# Fitting a nanobody to a patch of aromatics and acids

How do you grip a surface where greasy side chains lie among negative charges? A binder has to cover the nonpolar groups without stranding a carboxylate away from water. That was the problem on our target, subunit R of a type I restriction-modification system from Gracilibacillus boraciitolerans. Every structure and outcome you will meet here was computed, and none was measured.

The target sequence was: MAALGKFRLFAETMTKYILAFEEVDEPYGMSQVDRLRLLYQEQVLSRSINELFQMIRMSGNKATHEALYGTVEEAKIIHRTAYQLATWYMEVYGDWNFEVPPPIKTQKILN

The starting nanobody was: QVQLQESGGGLVQAGGSLRLSCAASGNTANINPMGWYRQAPGKEREFVAAIFIRGRANYADSVKGRFTISRDNAKNTVYLQMNSLKPEDTAVYYCASNNPTYWGQGTQVTVSS

This is the structural model for those sequences.
Amino acid sequence: MAALGKFRLFAETMTKYILAFEEVDEPYGMSQVDRLRLLYQEQVLSRSINELFQMIRMSGNKATHEALYGTVEEAKIIHRTAYQLATWYMEVYGDWNFEVPPPIKTQKILN
Amino acid sequence: QVQLQESGGGLVQAGGSLRLSCAASGNTANINPMGWYRQAPGKEREFVAAIFIRGRANYADSVKGRFTISRDNAKNTVYLQMNSLKPEDTAVYYCASNNPTYWGQGTQVTVSS
């Protein structure tokens, strides 16, 4: 359905930006599965983040998600997954310039 | 949970060099980025440098050309090589990470004229 296609495009666009930002060489014509493999091998993605990308990449695949294929429930799950990825992306790459930090929390070091 | 431990601070004469280290321990896989801030007495803490997991680095204009940030991912350690030091570089230098967000305790750098 159209919503799943938009989430896959979003995730694909994000991985292309990450490859460019981290200066990982991207061969021309690379697929999303290849981009994810490369990012994981280069330690840019944790296992958990890679799994979120894989869920979106495989969305709408009847053989992989037959019970949920094309359902409203699949779309809701993938939307939550995309939101988690967007949050992670903004934490790492979004406002990267290290905003002025809060005051030093020396007392919290004791925790 | 991640702990950040700075070392390498000290007293140095203007024109001299120091190398700061920041070792991360705990759940350190895929920490990205890591970097340095500094705070002089009576001033706001300011950005110095940061480095991403594959080695891309950004610097404050005031330190470009004099400071070099690097990381050794096998040791979960980030370094700040500070050359051509000036009295205005005097500050407490803090290691930081931005995912997850953690701060070290800071290390004093004092540059005498």

Residues are numbered sequentially along each chain, with no antibody numbering scheme. The nanobody's three binding loops, CDR1 to CDR3, met the target around Phe21, Val44, Val92 and Trp96, with Glu22, Glu42 and Asp95 nearby. Each variant was made from the baseline, the best design up to that point, and compared with it.

## 1. I53R/N98S

With I53R/N98S, predicted affinity fell sharply. In CDR2, Ile53 had rested against target Val44, whereas arginine hydrogen-bonded to target Gln43. In CDR3, Asn98 had bonded to the backbone of target Glu91, whereas the shorter serine bonded to target Trp96. The new bonds apparently could not make up for the old contacts, and the baseline stayed.

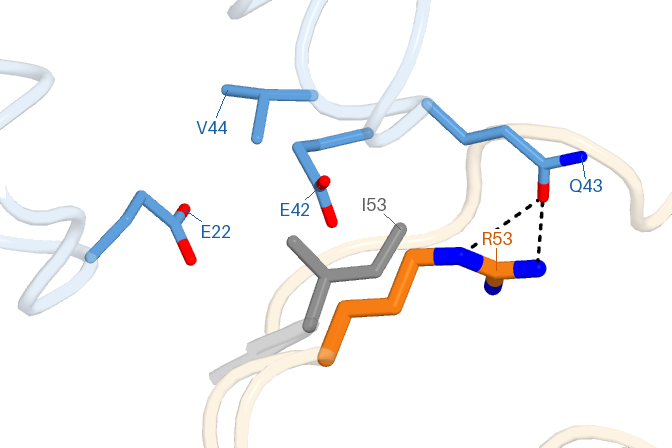
I53R near target Gln43 and Val44, with the old side chain gray, the new one orange and target residues blue. Here and below, any dashes link polar atoms that lie close in one sampled model; the text counts only contacts that most of the models share.

## 2. N32E/R54V

N32E/R54V was expected to hurt badly. No reliable bound structure emerged, so we can reason only from what was removed. Asn32 in CDR1 had hydrogen-bonded to target Glu22 and Tyr93, and Arg54 in CDR2 had formed a salt bridge with target Glu42. Adding an acid and removing a base probably both clashed with this negative surface.

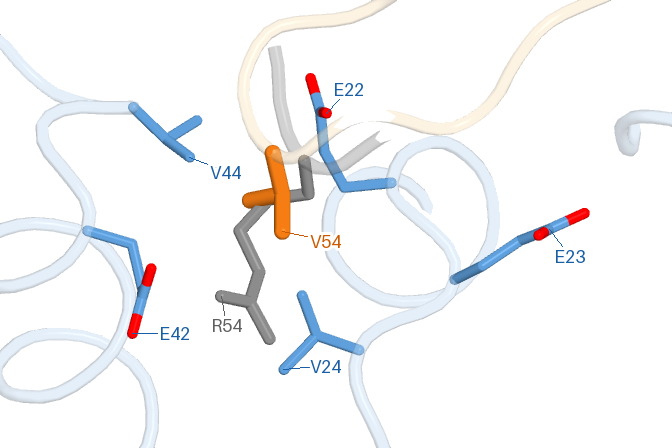
R54V beside target Glu22, Val24, Glu42 and Val44.

## 3. N30F/N32M

For N30F/N32M, predicted affinity was far lower, and the model could not place the binder with confidence. Both CDR1 asparagines had made hydrogen bonds, Asn30 to the backbone of target Gln43 and Asn32 to target Glu22 and Tyr93. Neither new side chain could donate such a bond, which may explain the loss.

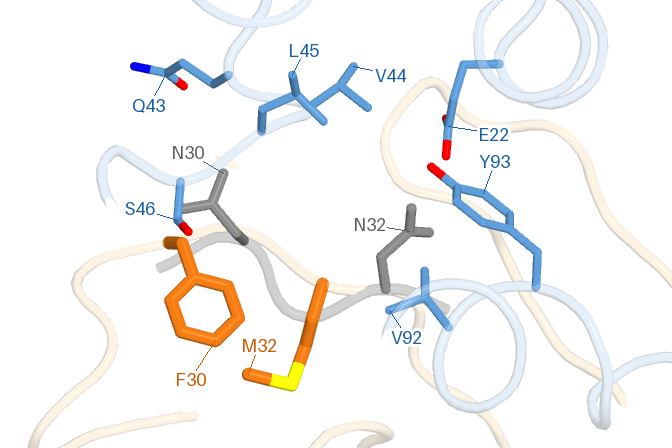
N30F/N32M near target Glu22, Gln43, Ser46 and Tyr93.

## 4. F52Q/R56Y

F52Q/R56Y sent predicted affinity steeply down, with no dependable model of the complex. In CDR2, Phe52 had nestled among target Phe21, Val92, Tyr93 and Trp96, while Arg56 bonded to the backbone of that same Phe21. Glutamine was plausibly too polar for the cluster, and tyrosine removed a positive charge near the target's acids.

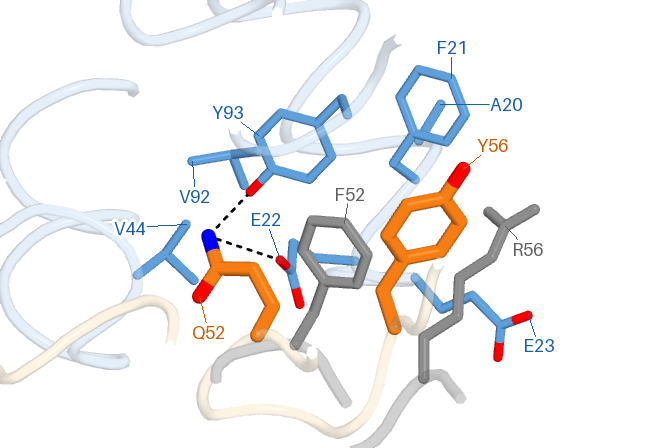
F52Q/R56Y with target Phe21, Glu23, Val92 and Tyr93.

## 5. F52L/N99P/P100R

Predicted affinity for F52L/N99P/P100R rose. In CDR2, leucine kept the phenylalanine's contacts with target Phe21 and Tyr93, trading Val92 and Trp96 for Glu22 and Phe98. In CDR3, position 99 went from touching target Val92 to touching Glu91. Binder Pro100 had made no lasting contact, but arginine there lay against target Trp96 and formed a salt bridge with Asp95.

That charge pair is an attractive explanation, though the three mutations were not separated. All three entered the baseline.

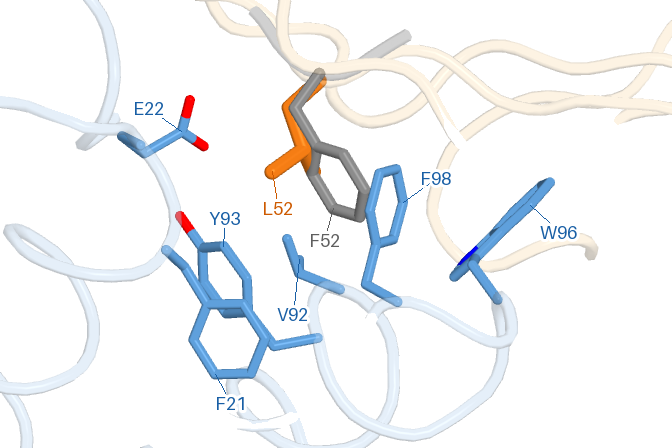
F52L among target Phe21, Glu22, Tyr93, Trp96 and Phe98.

## 6. N30W/I31P

N30W/I31P lowered predicted affinity. In CDR1, Asn30 had bonded to the backbone of target Gln43 and Leu45, but tryptophan found no stable partner. Proline only grazed target Gln43, from a position that had made no steady contact before. Binder Asn32 also lost its bond to target Glu22, and new CDR2 contacts apparently did not compensate.

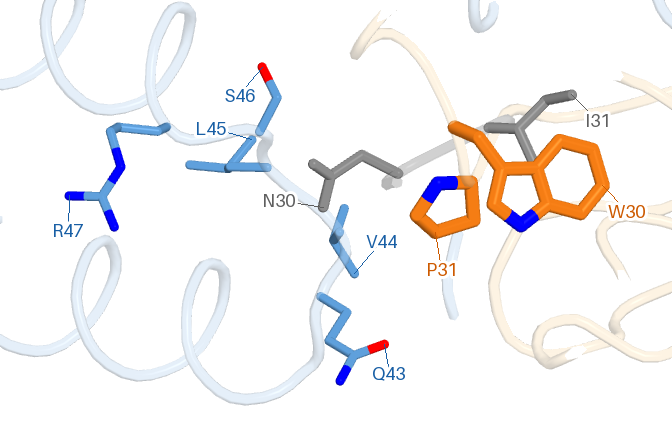
N30W/I31P alongside target Gln43, Leu45 and Ser46.

## 7. A29Y/N30W/P33R

Three CDR1 mutations, A29Y/N30W/P33R, left predicted affinity about the same. The binder shifted, letting the backbone at its previously idle position 29 bond to target Ser46, while Trp30 reached target Ile49 and Leu52. Where Pro33 had offered only packing, arginine added a bond to the backbone of target Val92 and salt bridges with Asp95 and Glu99.

Losses elsewhere, including the bond from binder Asn32 to target Glu22, may have cancelled these gains. The baseline did not change.

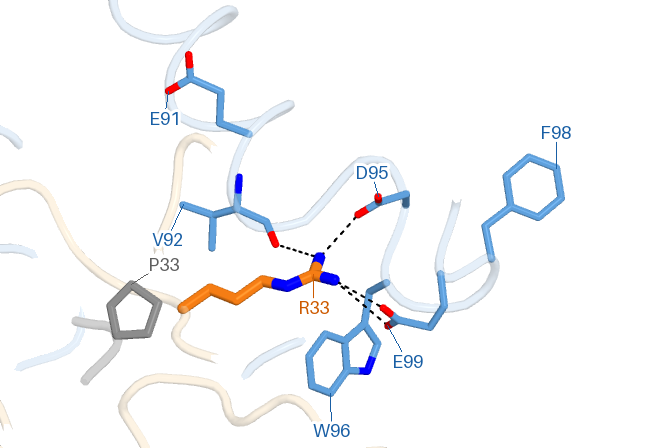
P33R near target Val92, Asp95, Trp96 and Glu99.

## 8. N30R/R56I

N30R/R56I was expected to hurt considerably. Arginine at CDR1 position 30 still touched target Ser46, but lacked the asparagine's bonds to the target backbone. In CDR2, Arg56 had bonded to the backbone of target Phe21 and Glu99; isoleucine merely leaned on Glu22 and Glu23. Hydrocarbon against two carboxylates was probably a poor exchange.

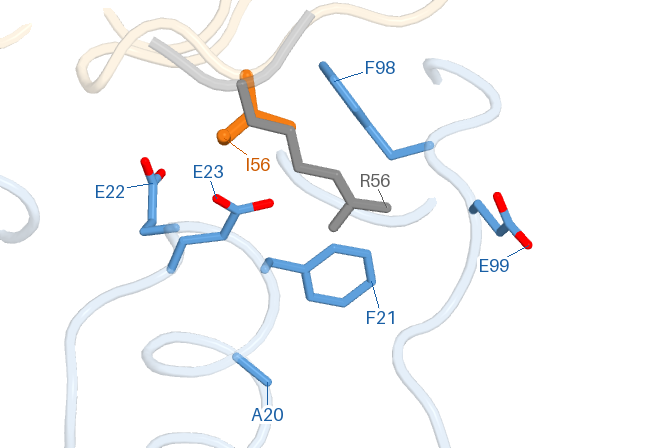
R56I with target Phe21, Glu22, Glu23 and Glu99.

## 9. G35D/L52M/A57V

With G35D/L52M/A57V, predicted affinity dropped a long way, and no binding orientation was convincing. Gly35 in CDR1 and Ala57 in CDR2 had only brushed target Trp96 and Phe98, respectively, while Leu52 sat against the target's aromatics. Putting a charge beside a tryptophan, where there had been no side chain, is one suspect among three.

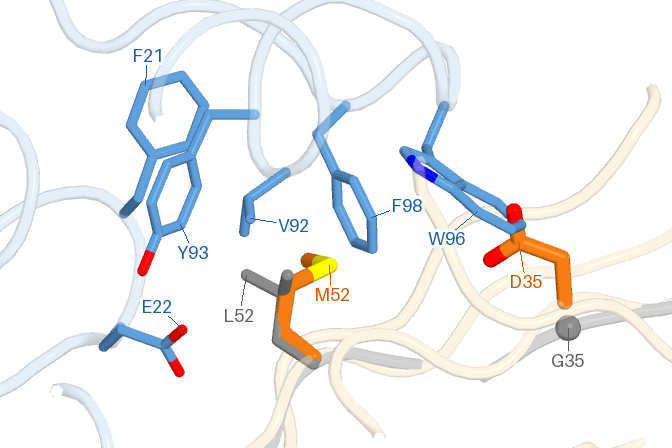
L52M and G35D laid onto the earlier design's pose, near target Phe21, Tyr93 and Trp96.

## 10. P33R/T101D

P33R/T101D made no appreciable difference to predicted affinity. In CDR1, Arg33 kept the proline's packing on target Val92 and Trp96, and again paired with Asp95. Neither threonine nor aspartate at CDR3 position 101 engaged the target steadily. As the binder moved, its Asn30 and Asn32 swapped hydrogen-bond partners, so gains and losses may have balanced. Neither mutation was kept.

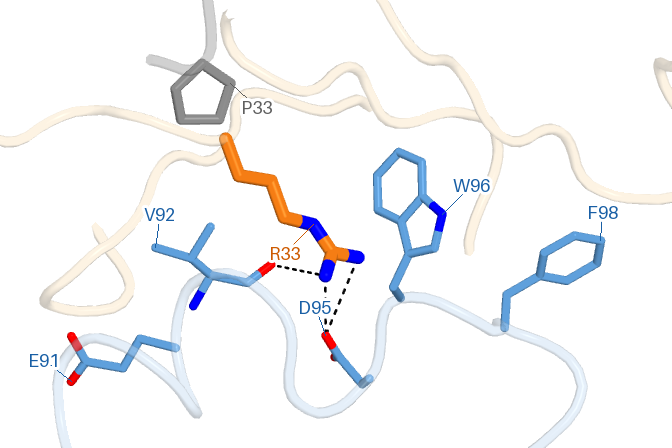
P33R beside target Val92, Asp95 and Trp96.

## 11. A50V/P99F

Predicted affinity for A50V/P99F was much lower, and the binder's placement became uncertain. Ala50 in CDR2 had fitted against target Trp96 and Phe98, and Pro99 in CDR3 against target Glu91. Both replacements were bulkier, so crowding is plausible, as is a change in loop shape without the proline.

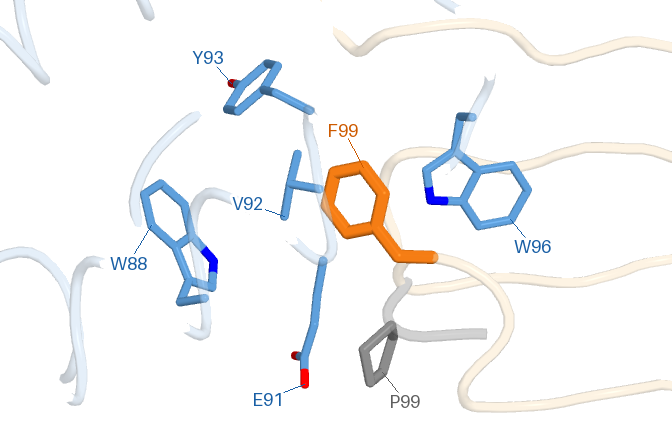
P99F laid onto the earlier design's pose, near target Trp88, Glu91 and Val92.

## 12. N30L/I53P/R100S

N30L/I53P/R100S brought a large fall in predicted affinity. In CDR1, leucine lost the asparagine's hold on the target backbone. In CDR2, proline barely reached target Gln43 and Val44, which isoleucine had covered. In CDR3, serine gave up the salt bridge to target Asp95. All three loops lost contacts, so we cannot single one out.

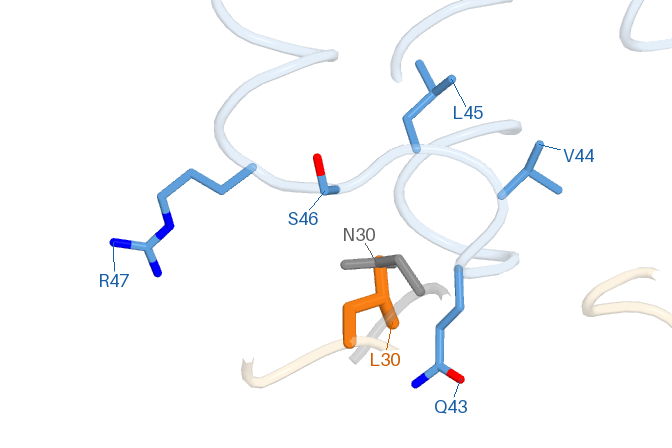
N30L next to target Gln43, Leu45 and Ser46.

## 13. I51L/L52A/R54H

For I51L/L52A/R54H, all in CDR2, predicted affinity fell heavily. Position 51 had hardly touched the target anyway, but Ala52 only skimmed target Tyr93, where leucine had packed. His54 kept a main-chain bond to target Glu22 while losing Val24, Val44 and the Glu42 salt bridge. The binder shifted, perhaps because the shorter side chains no longer anchored it.

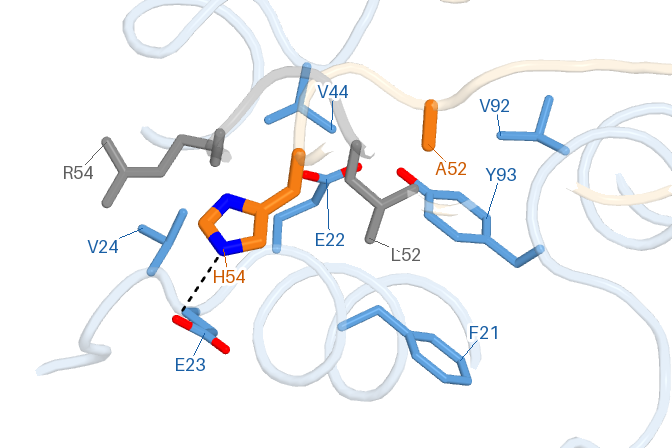
R54H and L52A near target Phe21, Glu22, Val44 and Tyr93.

## 14. T28D/P33R

T28D/P33R raised predicted affinity. In CDR1, Arg33 again added a bond to the backbone of target Val92 and a salt bridge with Asp95. The binder repositioned, its Asn32 leaving target Glu22 for the backbone of Val44, and its Leu52 reaching target Trp96.

Position 28 made no steady contact before or after, so the contacts do not explain why this pairing gained when the earlier Arg33 variants had not. Both mutations joined the baseline.

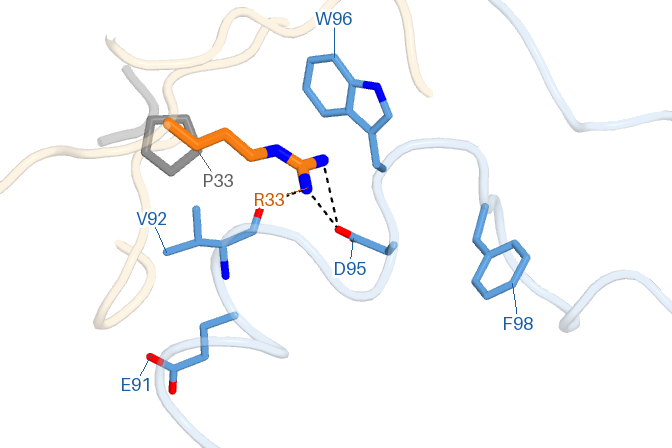
P33R with target Glu91, Val92, Asp95 and Trp96.

## 15. L52V/I53L/R54L

L52V/I53L/R54L was expected to hurt severely. In CDR2, the shorter Val52 lost target Phe21 and Tyr93, while Leu53 still touched target Val44, as isoleucine had. Leu54 lay against target Glu22 and Glu42 with no charge to offer them. Thinner packing and the missing salt bridge probably both counted, and the binder shifted.

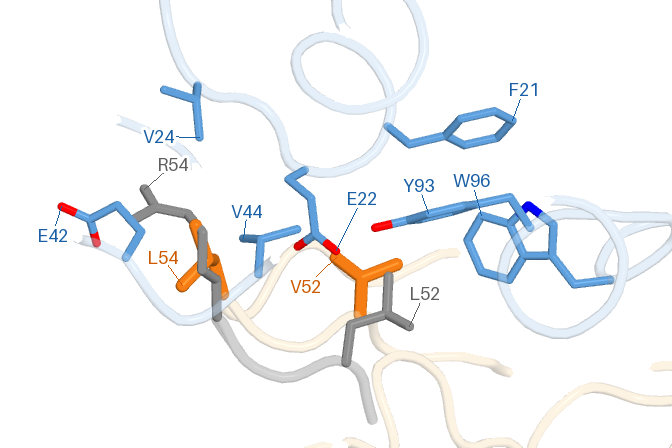
R54L and L52V near target Phe21, Glu22, Glu42 and Tyr93.

## 16. A29Y/N30W/I31P

With A29Y/N30W/I31P, predicted affinity was higher. In CDR1, Asn30 had by now retained only a contact with target Ser46. Tryptophan spread across target Gln43, Leu45 and Ser46 and bonded to the Gln43 backbone, while positions 29 and 31 still made no steady contact. The binder also shifted, bringing its framework Tyr37 against target Pro101 and Pro102.

Recall that N30W/I31P had lowered predicted affinity in variant 6. The added Tyr29, or the baseline now carrying Asp28 and Arg33, may have let the ring settle. All three mutations were carried forward.

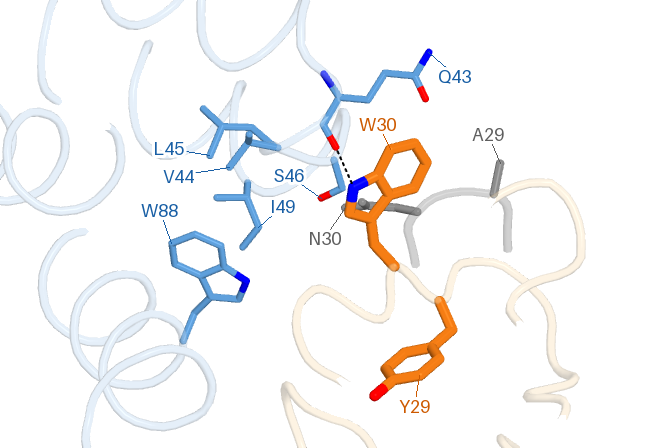
N30W and A29Y near target Gln43, Leu45, Ser46 and Ile49.

## 17. N32Y/R54L

Predicted affinity fell with N32Y/R54L. In CDR1, tyrosine exchanged the asparagine's bond to the backbone of target Val44 for bonds to Ser46, and added packing on Leu45 and Ile49. In CDR2, Leu54 lost target Val24 and the Glu42 salt bridge. That loss may have outweighed the tyrosine's broader reach, though neither mutation was tried alone.

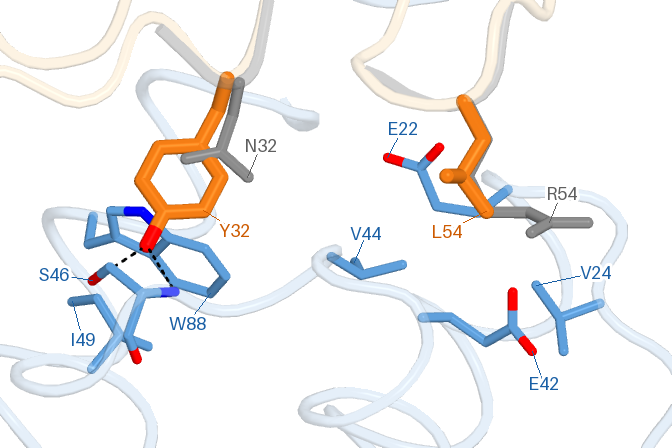
N32Y/R54L with target Val24, Glu42, Val44, Ser46 and Ile49.

## 18. A50F/R54S/A57Y

A50F/R54S/A57Y, all in CDR2, left predicted affinity far lower. Phe50 touched only target Trp96, as alanine had, and Tyr57 found no steady partner. Ser54 bonded to target Glu22 but no longer reached Glu42. The binder moved, perhaps pushed by the added bulk, and its Arg33 also lost the salt bridge to target Asp95.

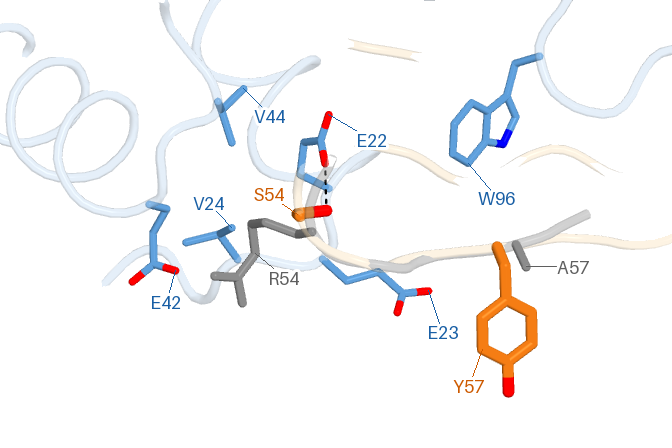
R54S and A57Y near target Glu22, Glu42, Val44 and Trp96.

## What the predictions favor on this target

The best design was variant 16, carrying T28D/A29Y/N30W/I31P/P33R/F52L/N99P/P100R. Its predicted affinity was far higher than at the start, and its interface was modelled with confidence.

Its sequence was: QVQLQESGGGLVQAGGSLRLSCAASGNDYWPNRMGWYRQAPGKEREFVAAILIRGRANYADSVKGRFTISRDNAKNTVYLQMNSLKPEDTAVYYCASNPRTYWGQGTQVTVSS

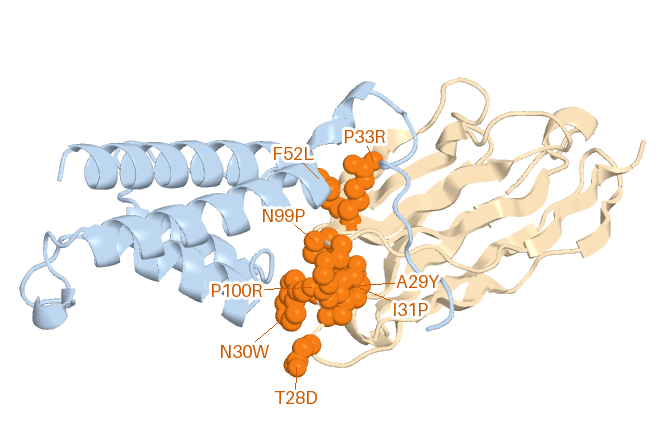
The final complex, with the target pale blue, the binder pale orange and side chains that differ from the start as orange spheres.

So what did this surface want? The predictions favored nonpolar packing bordered by arginines, although mutations always came in groups, so individual roles remain inferences. Binder Arg54 paired with target Glu42, and every variant that replaced it had lower predicted affinity. Binder Arg56 reached target Glu23, and Arg33 took over from Arg100 at target Asp95.

Between these charges, the models favored leucine at binder position 52 against target Phe21, Tyr93 and Trp96, isoleucine at 53 against target Val44, and a small alanine at 50 against target Trp96. Binder asparagines at 32 and 98 bonded to the target backbone, and Pro99 lay against target Trp88 and Val92. Tryptophan suited binder position 30 only in the right surroundings.

The predictions argued against removing the CDR2 arginines, making position 52 short or polar, enlarging position 50, and adding acids at 32 or 35. Above all, they favored checking each new contact against what the rest of the interface gave up.